The target was a DUF1993 domain-containing protein from Erythrobacteraceae.

Its sequence, whose residues are written without a prefix: MSYSTAAIATFNNVLGTLDHLAAKAEAAGLPDNLLADAKLADDMFPLETQFRIAINQAYMGLGRVWGMDIPLDEAAYATFAEVRERLAAARDRITEAEEREAAPSDAEIDMTLPNGMRFVMQAHEYLRDWTMPNVYFHASTAYGLLRREGLALGKVDFMGFLLRYAKPPAA

The starting antibody Fv, with heavy (H:) and light (L:) chains each numbered sequentially: VH: QVQLVETGGGLVQPGGSLRLSCEASEISLRHYPLTWVRQAPGKGLEWVSLIDDRGDEYLSDSLKGRFTVSRDNSKNTMNLEMNSLRAGDTAVYYCARGGTTAFYYMAVWGQGTTVTVSS VL: AIQLTQSPSSLSASVGDRVTITCQATHDISYFLNWYQQKPGKAPKLLIYDATTLHTGVPSRFSGSGFGTTFTFTISSLQPEDIATYFCHQALNLPLIFGPGTKVEIK

Co-folded model of the target and the binder:
């Protein structure tokens, strides 16, 4: 099994989840100002940034592993409809990545954070140990914020991609 | 106004074949699950098939082997190939698109196309 | 195999009445229960998804509730344009199953 194929599937699953969360928020009439105002703690990013970082982590993965030069989203998302548009754009870029050759699994990724911390990883380690934990962290935080704001969410709303495997009860 | 349009219905004899097409305008089918639902005259709604955003195909057990579903995102279409048709397949066939990627509620519906299987 | 029942199978009510329809599932489907409206000679239209979420553009007189196996659909004040058949729909797993429908008429 290809490490890059598994990563693509995971990107699609999580971004699809985020789209579902944004769609439910919009349909339930949650005010758009929650995007800027809702935080889990004073030192954590607001709801819109949780969505935006998840998208940007996918873009950075596509850049480092599939060689796609995608500008990061740097402007705050103002409406849930905009969040959905940005998620659709990101998922289109993931579809594009399937037509490209991923880096070899052992290719070197040399990453320096803005604070000067530096990590050197193989491509498969970068996706598994940096990209995916970040994507899930921010997606989970967005879920928690929306649920705390009163949106009717359960675990399956976060894991909707499991529905394709659902079967009728055995007995 | 009309966002999904089904075509290809008609009168066919038992054992015959038809190909239904669902074409979207002003909305995109990409990234959404797509569903065929049928309704026999005077009856309720019956699920026929689903094809998800990845192209995985699911058909009702009673139709497996006779019907095939496909999608072509570049043409913004979904198709239903119907073979070995029987009188019990007489119905209005609706196409529908989901509201999100993974969930199966049907947010957008076509107006339907009528299939009549009669000798 | 998940099955749905609806009650009543039909009802007649006056304009302004509160109308309630119940949908019962044979197995726990969490909140994955949707409601559709089908007017005579027309395609179905989504009203409520995930048990309680009103679809965009649907009037606020429509509402849904429930979780698990028992779900309720309510029209708070019946209007003449609400004459239709209403179907519940389980969407947790395949095969997707529709309830048999409830026909609503004006007295």
């Amino acid at each position: 099994m290809s490490y890059s194929t598994a990563a693509i599937a995971t990107f699609n699953n999580v971004l699809g989840t985020l789209d579902h969360l944004a769609a439910k928020a919009e349909a339930a009439g949650l005010p758009d100002n929650l995007l800027a105002d809702a935080k889990l703690a004073d030192d954590m990013f607001p709801l819109e940034t949780q969505f935006r970082i998840a998208i940007n982590q996918a873009y950075m993965g596509l850049g480092r592993v599939w060689g796609m030069d995608i500008p990061l989203d740097e402007a705050a998302y103002a409406t849930f409809a905009e969040v959905r548009e940005r998620l659709a754009a990101a998922r289109d870029r993931i579809t594009e990545a399937e037509e490209r050759e991923a880096a070899p699994s052992d290719a070197e990724i040399d990453m320096t954070l803005p604070n000067g911390m530096r990590f050197v990883m193989q491509a498969h380690e970068y996706l598994r140990d940096w990209t995916m934990p970040n994507v899930y962290f921010h997606a989970s935080t967005a879920y928690g914020l929306l649920r705390r704001e009163g949106l009717a969410l359960g675990k399956v709303d976060f894991m909707g991609f499991l529905l394709r495997y659902a079967k009728p009860p055995a007995a | 106004q009309v966002q999904l349009v089904e075509t290809g219905g008609g009168l066919v004899q038992p054992g015959g074949s038809l190909r239904l097409s669902c074409e979207a305008s002003e909305i995109s089918l990409r990234h959404y699950p797509l569903t065929w639902v049928r309704q026999a005259p005077g009856k309720g709604l019956e699920w026929v098939s689903l094809i998800d955003d990845r192209g995985d195909e699911y058909l009702s057990d009673s139709l497996k082997g006779r019907f095939t579903v496909s999608r072509d995102n570049s043409k913004n279409t979904m198709n239903l190939e119907m073979n070995s048709l029987r009188a019990g397949d007489t119905a209005v066939y609706y196409c529908a698109r989901g509201g999100t990627t993974a969930f199966y509620y049907m947010a957008v519906w076509g107006q339907g196309t009528t299939v009549t299987v009669s000798s | 195999a998940i099955q749905l029942t609806q009650s009543p199978s039909s009802l007649s009510a006056s304009v302004g009445d509160r109308v309630t329809i119940t949908c019962q599932a044979t197995h726990d489907i969490s909140y994955f229960l949707n409601w559709y409206q089908q007017k005579p000679g027309k395609a179905p239209k989504l009203l409520i998804y995930d048990a309680t979420t009103l679809h965009t553009g649907v009037p606020s007189r429509f509402s849904g509730s429930g979780f698990g196996t028992t779900f309720t659909f309510t029209i708070s004040s019946l209007q003449p344009e609400d004459i239709a058949t209403y179907f519940c729909h389980q969407a947790l797993n395949l095969p997707l199953i529709f309830g048999p429908g409830t026909k609503v008429e004006i007295k």

All structures and binding effects here were predicted by computation, and none was measured.

The predicted effect of L:Asp50→Gly on binding was negative. In the starting design, our first baseline, this CDR-L2 aspartate formed a salt bridge with the target's Lys24, although it also lay near the like-charged Asp157. With glycine, the model could not place the antibody reliably, so we could only infer that the bridge was worth more than relief from the repulsion. The aspartate stayed.

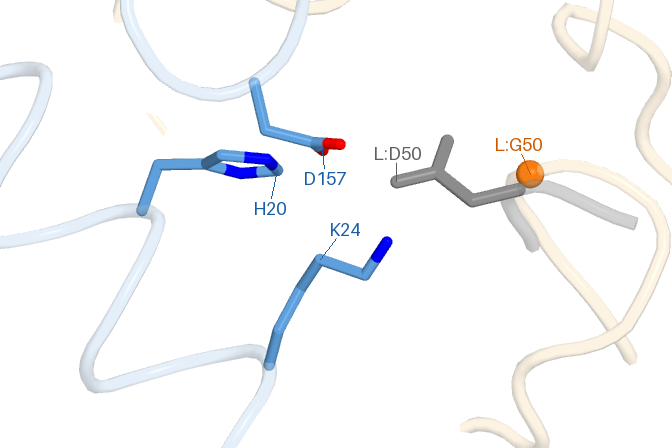
L:Asp50→Gly, with the old side chain in gray, the new residue in orange, and the target's His20, Lys24 and Asp157 in blue. These views use one predicted model apiece and draw its polar contacts as dashes; some don't hold up in repeat predictions, and the text doesn't count them.

After H:Thr101→Pro, in CDR-H3, predicted binding improved. Threonine had leaned on Arg91 and hydrogen-bonded to it. Proline gave up that bond but lay against Gly16 and Asp19 as well as Arg91, while a few light-chain contacts shifted or fell away. Its compact ring probably suited the helix surface that Gly16 left exposed. This design became the baseline.

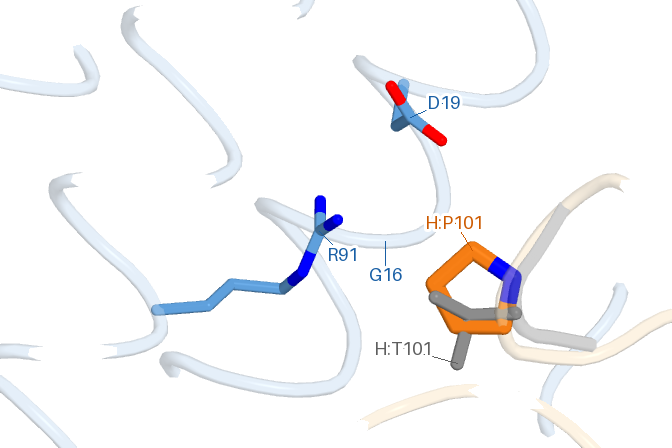
H:Thr101→Pro beside the target's Gly16, Asp19 and Arg91.

In the presence of L:Leu92→Phe, modelled binding appeared unaffected. The CDR-L3 leucine had only grazed Leu163 and Ala166, whereas phenylalanine rested on Ala166. Elsewhere, H:Arg30 gained a salt bridge with Asp92. These additions brought no clear benefit, and we kept the leucine.

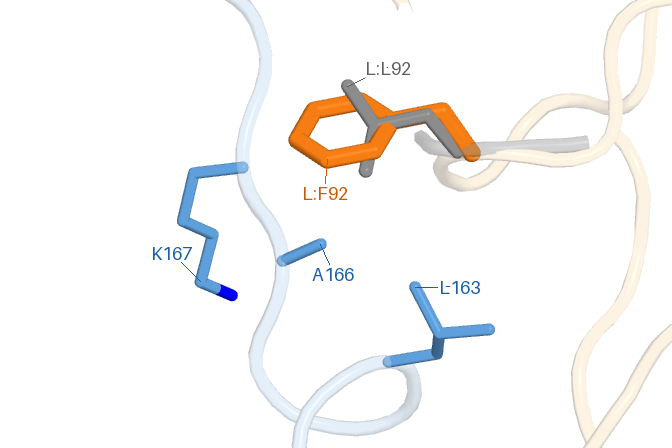
L:Leu92→Phe with the target's Leu163, Ala166 and Lys167.

Per the model, H:Pro101→His probably lowered affinity, and by a wide margin. Proline had fitted against Gly16, Asp19 and Arg91, but the histidine design gave no dependable arrangement to compare with it. The larger ring may have lacked room, or the loop may have needed proline's rigidity. Proline remained.

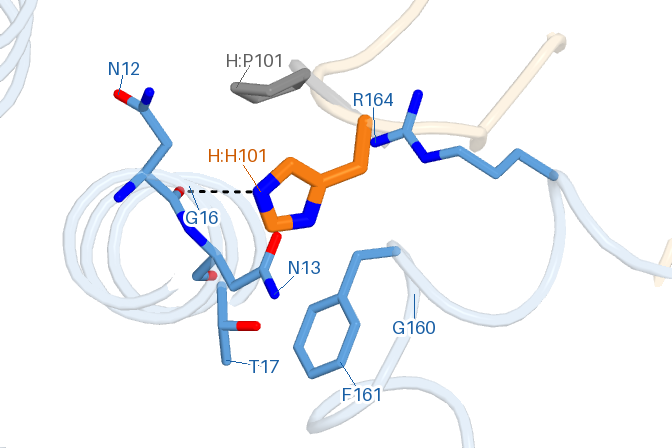
H:Pro101→His with target residues including Asn13, Gly16, Gly160 and Phe161.

The computed effect of L:Leu54→Met was neutral. This CDR-L2 position lay at the fringe of the interface, where either side chain just brushed Ala27. Exchanging two hydrophobic residues of similar size presumably mattered little there, and the baseline stood.

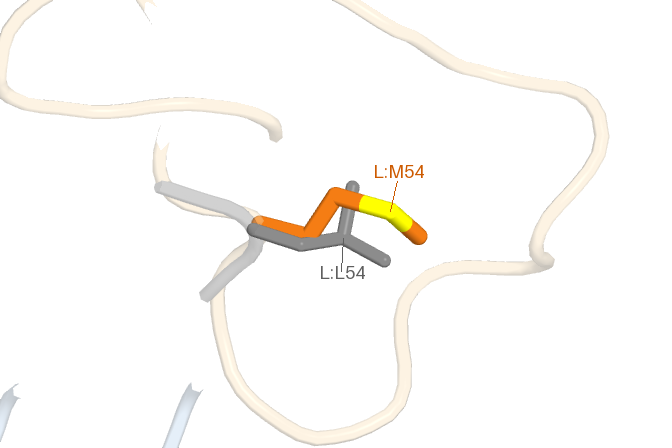
L:Leu54→Met, with no target residue near enough to be drawn.

Predicted binding after H:Phe103→Tyr was essentially unchanged. The CDR-H3 phenylalanine had sat against His20, Gly160 and Leu163. Tyrosine kept the first two contacts and added hydrogen bonds to His20 and the Val156 backbone. However, it lost Leu163, and H:Thr100 lost its own bond to His20. Gains and losses may have cancelled, and the substitution was not kept.

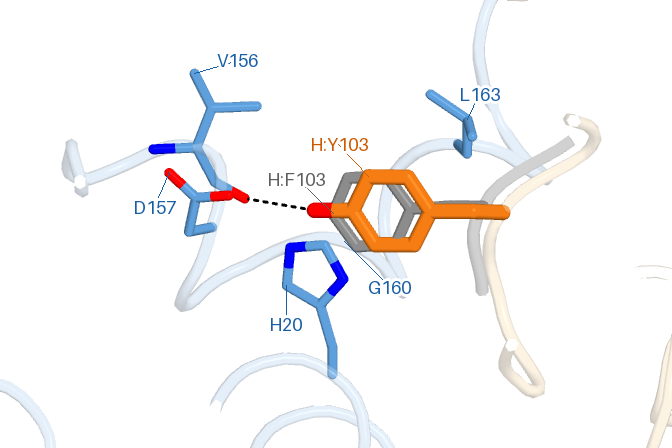
H:Phe103→Tyr among the target's His20, Val156, Asp157, Gly160 and Leu163.

With H:Ala102→His, modelled binding appeared greatly enhanced. Alanine, in the middle of CDR-H3, had reached only Gly160. Histidine touched Asn13, Gly16, Gly160 and Phe161, spanning two helical stretches of the target. Because glycines have no side chain, they plausibly left a hollow that a flat ring could fill and a methyl group could not. This design, which also carried H:Pro101, became the baseline.

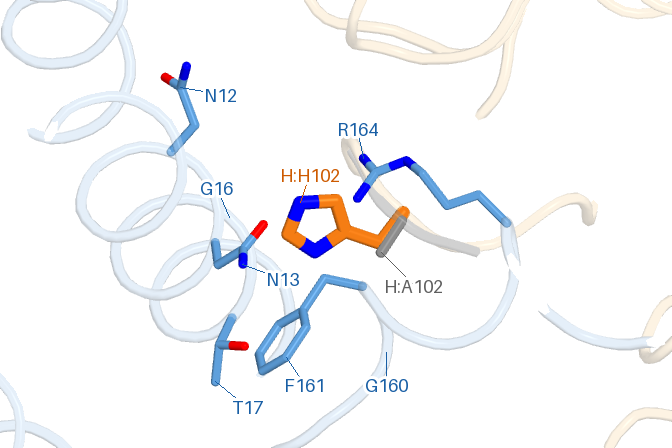
H:Ala102→His with target residues including Asn13, Gly16, Gly160 and Phe161.

According to the model, L:Tyr49→Leu probably cut affinity sharply. Although it belonged to the framework, the tyrosine had lain against Lys24, and leucine found no lasting contact with the target. Other interactions went too, including the hydrogen bond from H:His31 to Asp92 and the packing of L:Tyr31 on Asp157. The longer aromatic side chain may have helped seat the whole antibody, and it stayed.

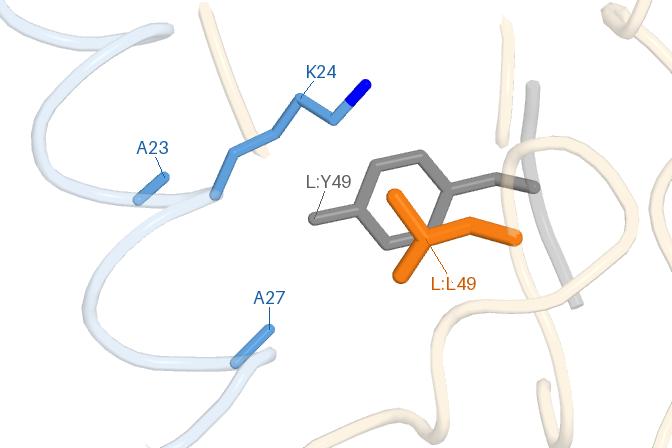
L:Tyr49→Leu near the target's Ala23, Lys24 and Ala27.

The effect of L:Phe32→Val on predicted binding was positive. In CDR-L1, phenylalanine had pressed on Val156 and Leu163, while valine hardly reached Val156. Yet H:Phe103 now gained contact with Val156 and Asp157, and H:Thr100 hydrogen-bonded to His20 again. The smaller residue seemed to let CDR-H3 settle more fully, and it joined the baseline.

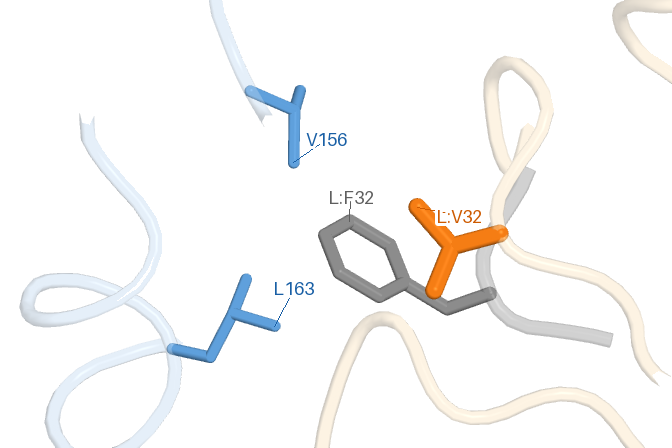
L:Phe32→Val with the target's Val156 and Leu163.

After L:Leu92→Ile, computed binding stayed about the same. Both isomers made only glancing contact with Leu163 and Ala166. Over in CDR-H2, H:Asp56 replaced H:Asp53 as a salt-bridge partner for Arg164, and H:Arg54 gained a hydrogen bond to Asn13. As with phenylalanine at this position, there was no clear advantage, so leucine remained.

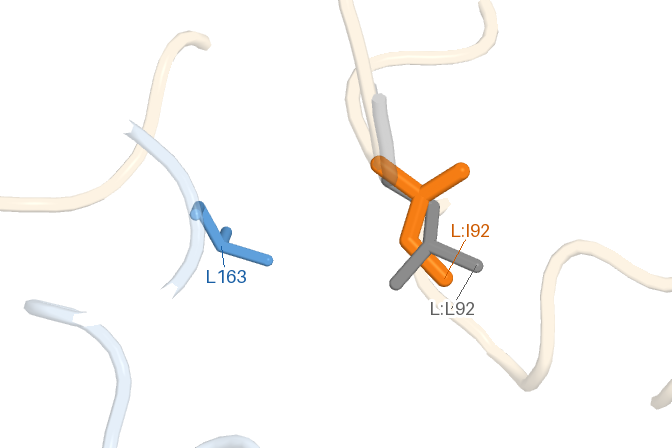
L:Leu92→Ile next to the target's Leu163.

In the presence of H:His102→Tyr, predicted binding appeared diminished. Tyrosine retained the packing on Asn13, Gly16, Gly160 and Phe161 and even added a hydrogen bond to the Asn12 backbone, so the contacts did not explain the loss. Perhaps a space that alanine underfilled was too tight for tyrosine. We kept histidine.

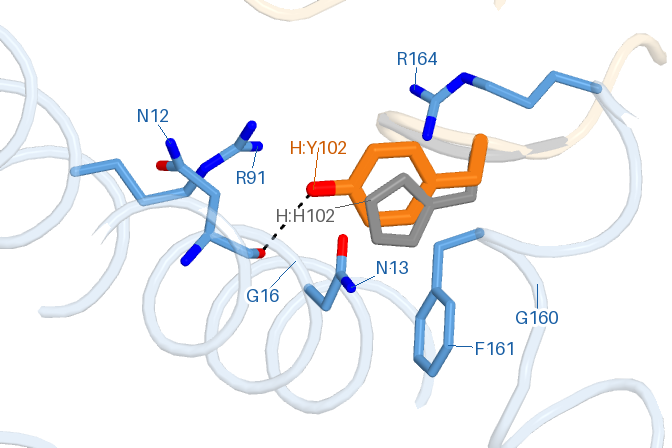
H:His102→Tyr with target residues including Asn12, Asn13, Gly16, Gly160 and Phe161.

Per the model, H:Asp52→Trp probably lowered affinity a great deal. The CDR-H2 aspartate had formed a salt bridge with Arg164. Tryptophan could lie against that arginine but offered no countercharge. Its neighbours suffered as well: H:Asp53 lost its bridge to Arg164, and H:Arg54 lost its contacts with Arg164 and Tyr165. The bulky ring apparently disrupted a whole polar network, and the baseline was retained.

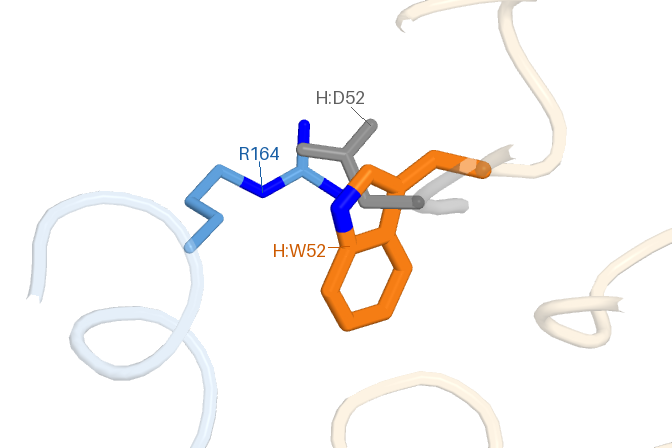
H:Asp52→Trp beside the target's Arg164.

The modelled effect of H:Tyr104→Met was negative. This CDR-H3 tyrosine had done two jobs, packing against Leu163 and hydrogen-bonding to the Arg164 backbone. Methionine made no persistent contact, probably because its flexible chain supplied neither a broad ring nor a hydroxyl. Tyrosine stayed.

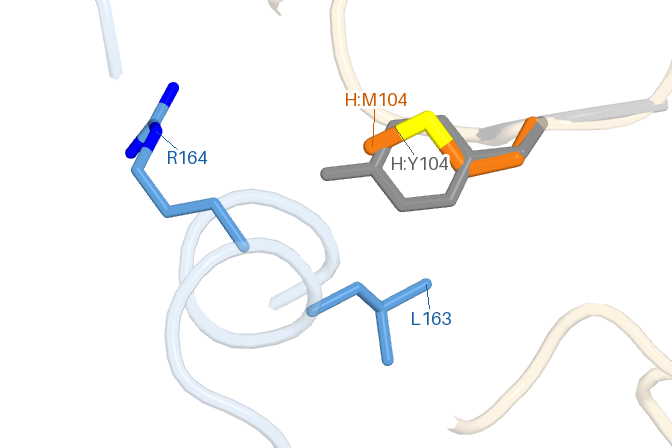
H:Tyr104→Met with the target's Leu163 and Arg164.

Predicted binding after H:Pro101→Asp was strongly reduced. In this baseline, proline had rested on Gly16 and Asp19. Aspartate kept the Gly16 contact and gained a salt bridge with Arg91, but it also brought a negative charge close to Asp19. That repulsion, along with the loss of proline's shape, probably outweighed the new bridge. Proline was kept again.

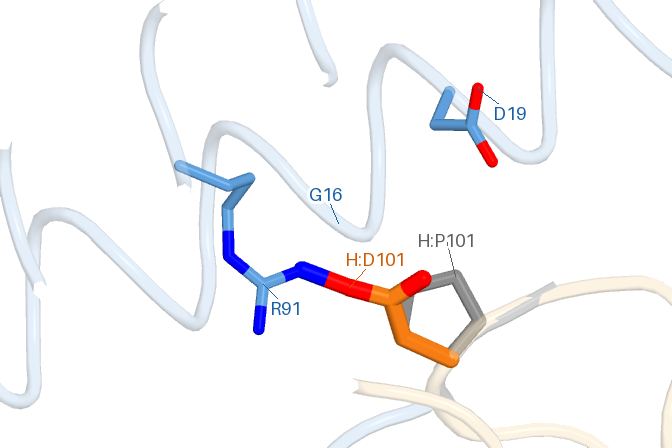
H:Pro101→Asp among the target's Gly16, Asp19 and Arg91.

With H:Thr100→Ser, computed binding appeared unaffected. At this CDR-H3 position, both residues touched His20 and hydrogen-bonded to it, suggesting that threonine's extra methyl group was dispensable. A new hydrogen bond from H:Tyr32 to Arg84 made no evident difference, and threonine remained.

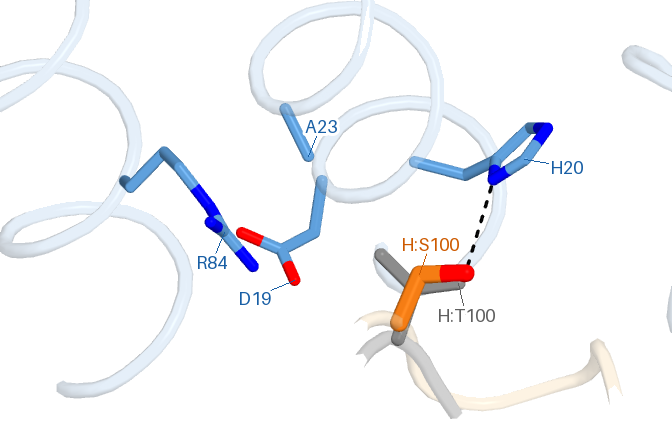
H:Thr100→Ser with the target's Asp19, His20, Ala23 and Arg84.

By the model's estimate, L:Asn93→Gly probably did not alter affinity. The CDR-L3 asparagine had leaned on Lys167, in a target loop, whereas glycine only skimmed Leu163 and Ala166. The Lys167 contact therefore seemed to contribute little, and the baseline did not change.

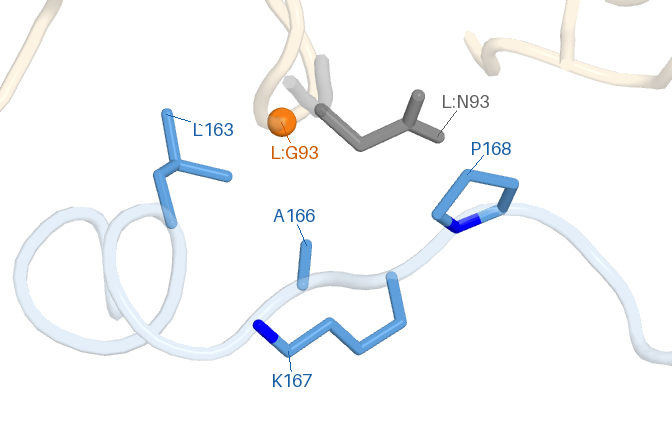
L:Asn93→Gly near the target's Leu163, Ala166, Lys167 and Pro168.

The best design of the series combined H:Thr101→Pro, H:Ala102→His and L:Phe32→Val. It ranked far above the starting antibody in predicted binding, and its interface was modelled with confidence.

Its sequence was: VH: QVQLVETGGGLVQPGGSLRLSCEASEISLRHYPLTWVRQAPGKGLEWVSLIDDRGDEYLSDSLKGRFTVSRDNSKNTMNLEMNSLRAGDTAVYYCARGGTPHFYYMAVWGQGTTVTVSS VL: AIQLTQSPSSLSASVGDRVTITCQATHDISYVLNWYQQKPGKAPKLLIYDATTLHTGVPSRFSGSGFGTTFTFTISSLQPEDIATYFCHQALNLPLIFGPGTKVEIK

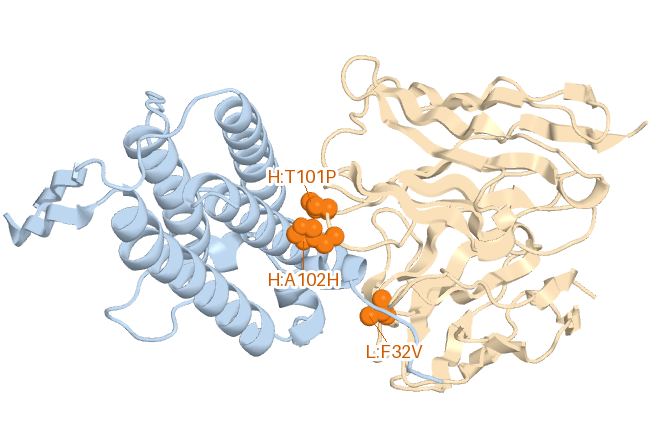
The whole final complex, with the target in pale blue, the antibody in pale orange, and the side chains that differ from the start as orange spheres.

So what did this target want from a binder? The predictions favored a CDR-H3 fitted closely to the helical surfaces around Gly16 and Gly160. That meant a compact, rigid proline at H:101 and a modestly sized ring at H:102, where histidine beat both alanine and tyrosine. Around them, H:100 accepted either small hydroxyl residue, H:103 accepted phenylalanine or tyrosine, and H:104 did better with tyrosine than methionine. At L:32, the smaller valine was preferred, apparently leaving that loop room.

On the flanks, the predictions favored acidic partners for the target's basic residues, with H:Asp52 facing Arg164 and L:Asp50 facing Lys24, supported by the aromatic L:Tyr49. The substitutions tried at L:54, L:92 and L:93 made little difference. What the model argued against was removing those salt bridges, replacing the tyrosines at L:49 and H:104 with nonaromatic residues, or putting histidine or aspartate at H:101. An extra hydrogen bond or salt bridge was not enough on its own: the predictions favored side chains whose size and charge suited their whole neighbourhood.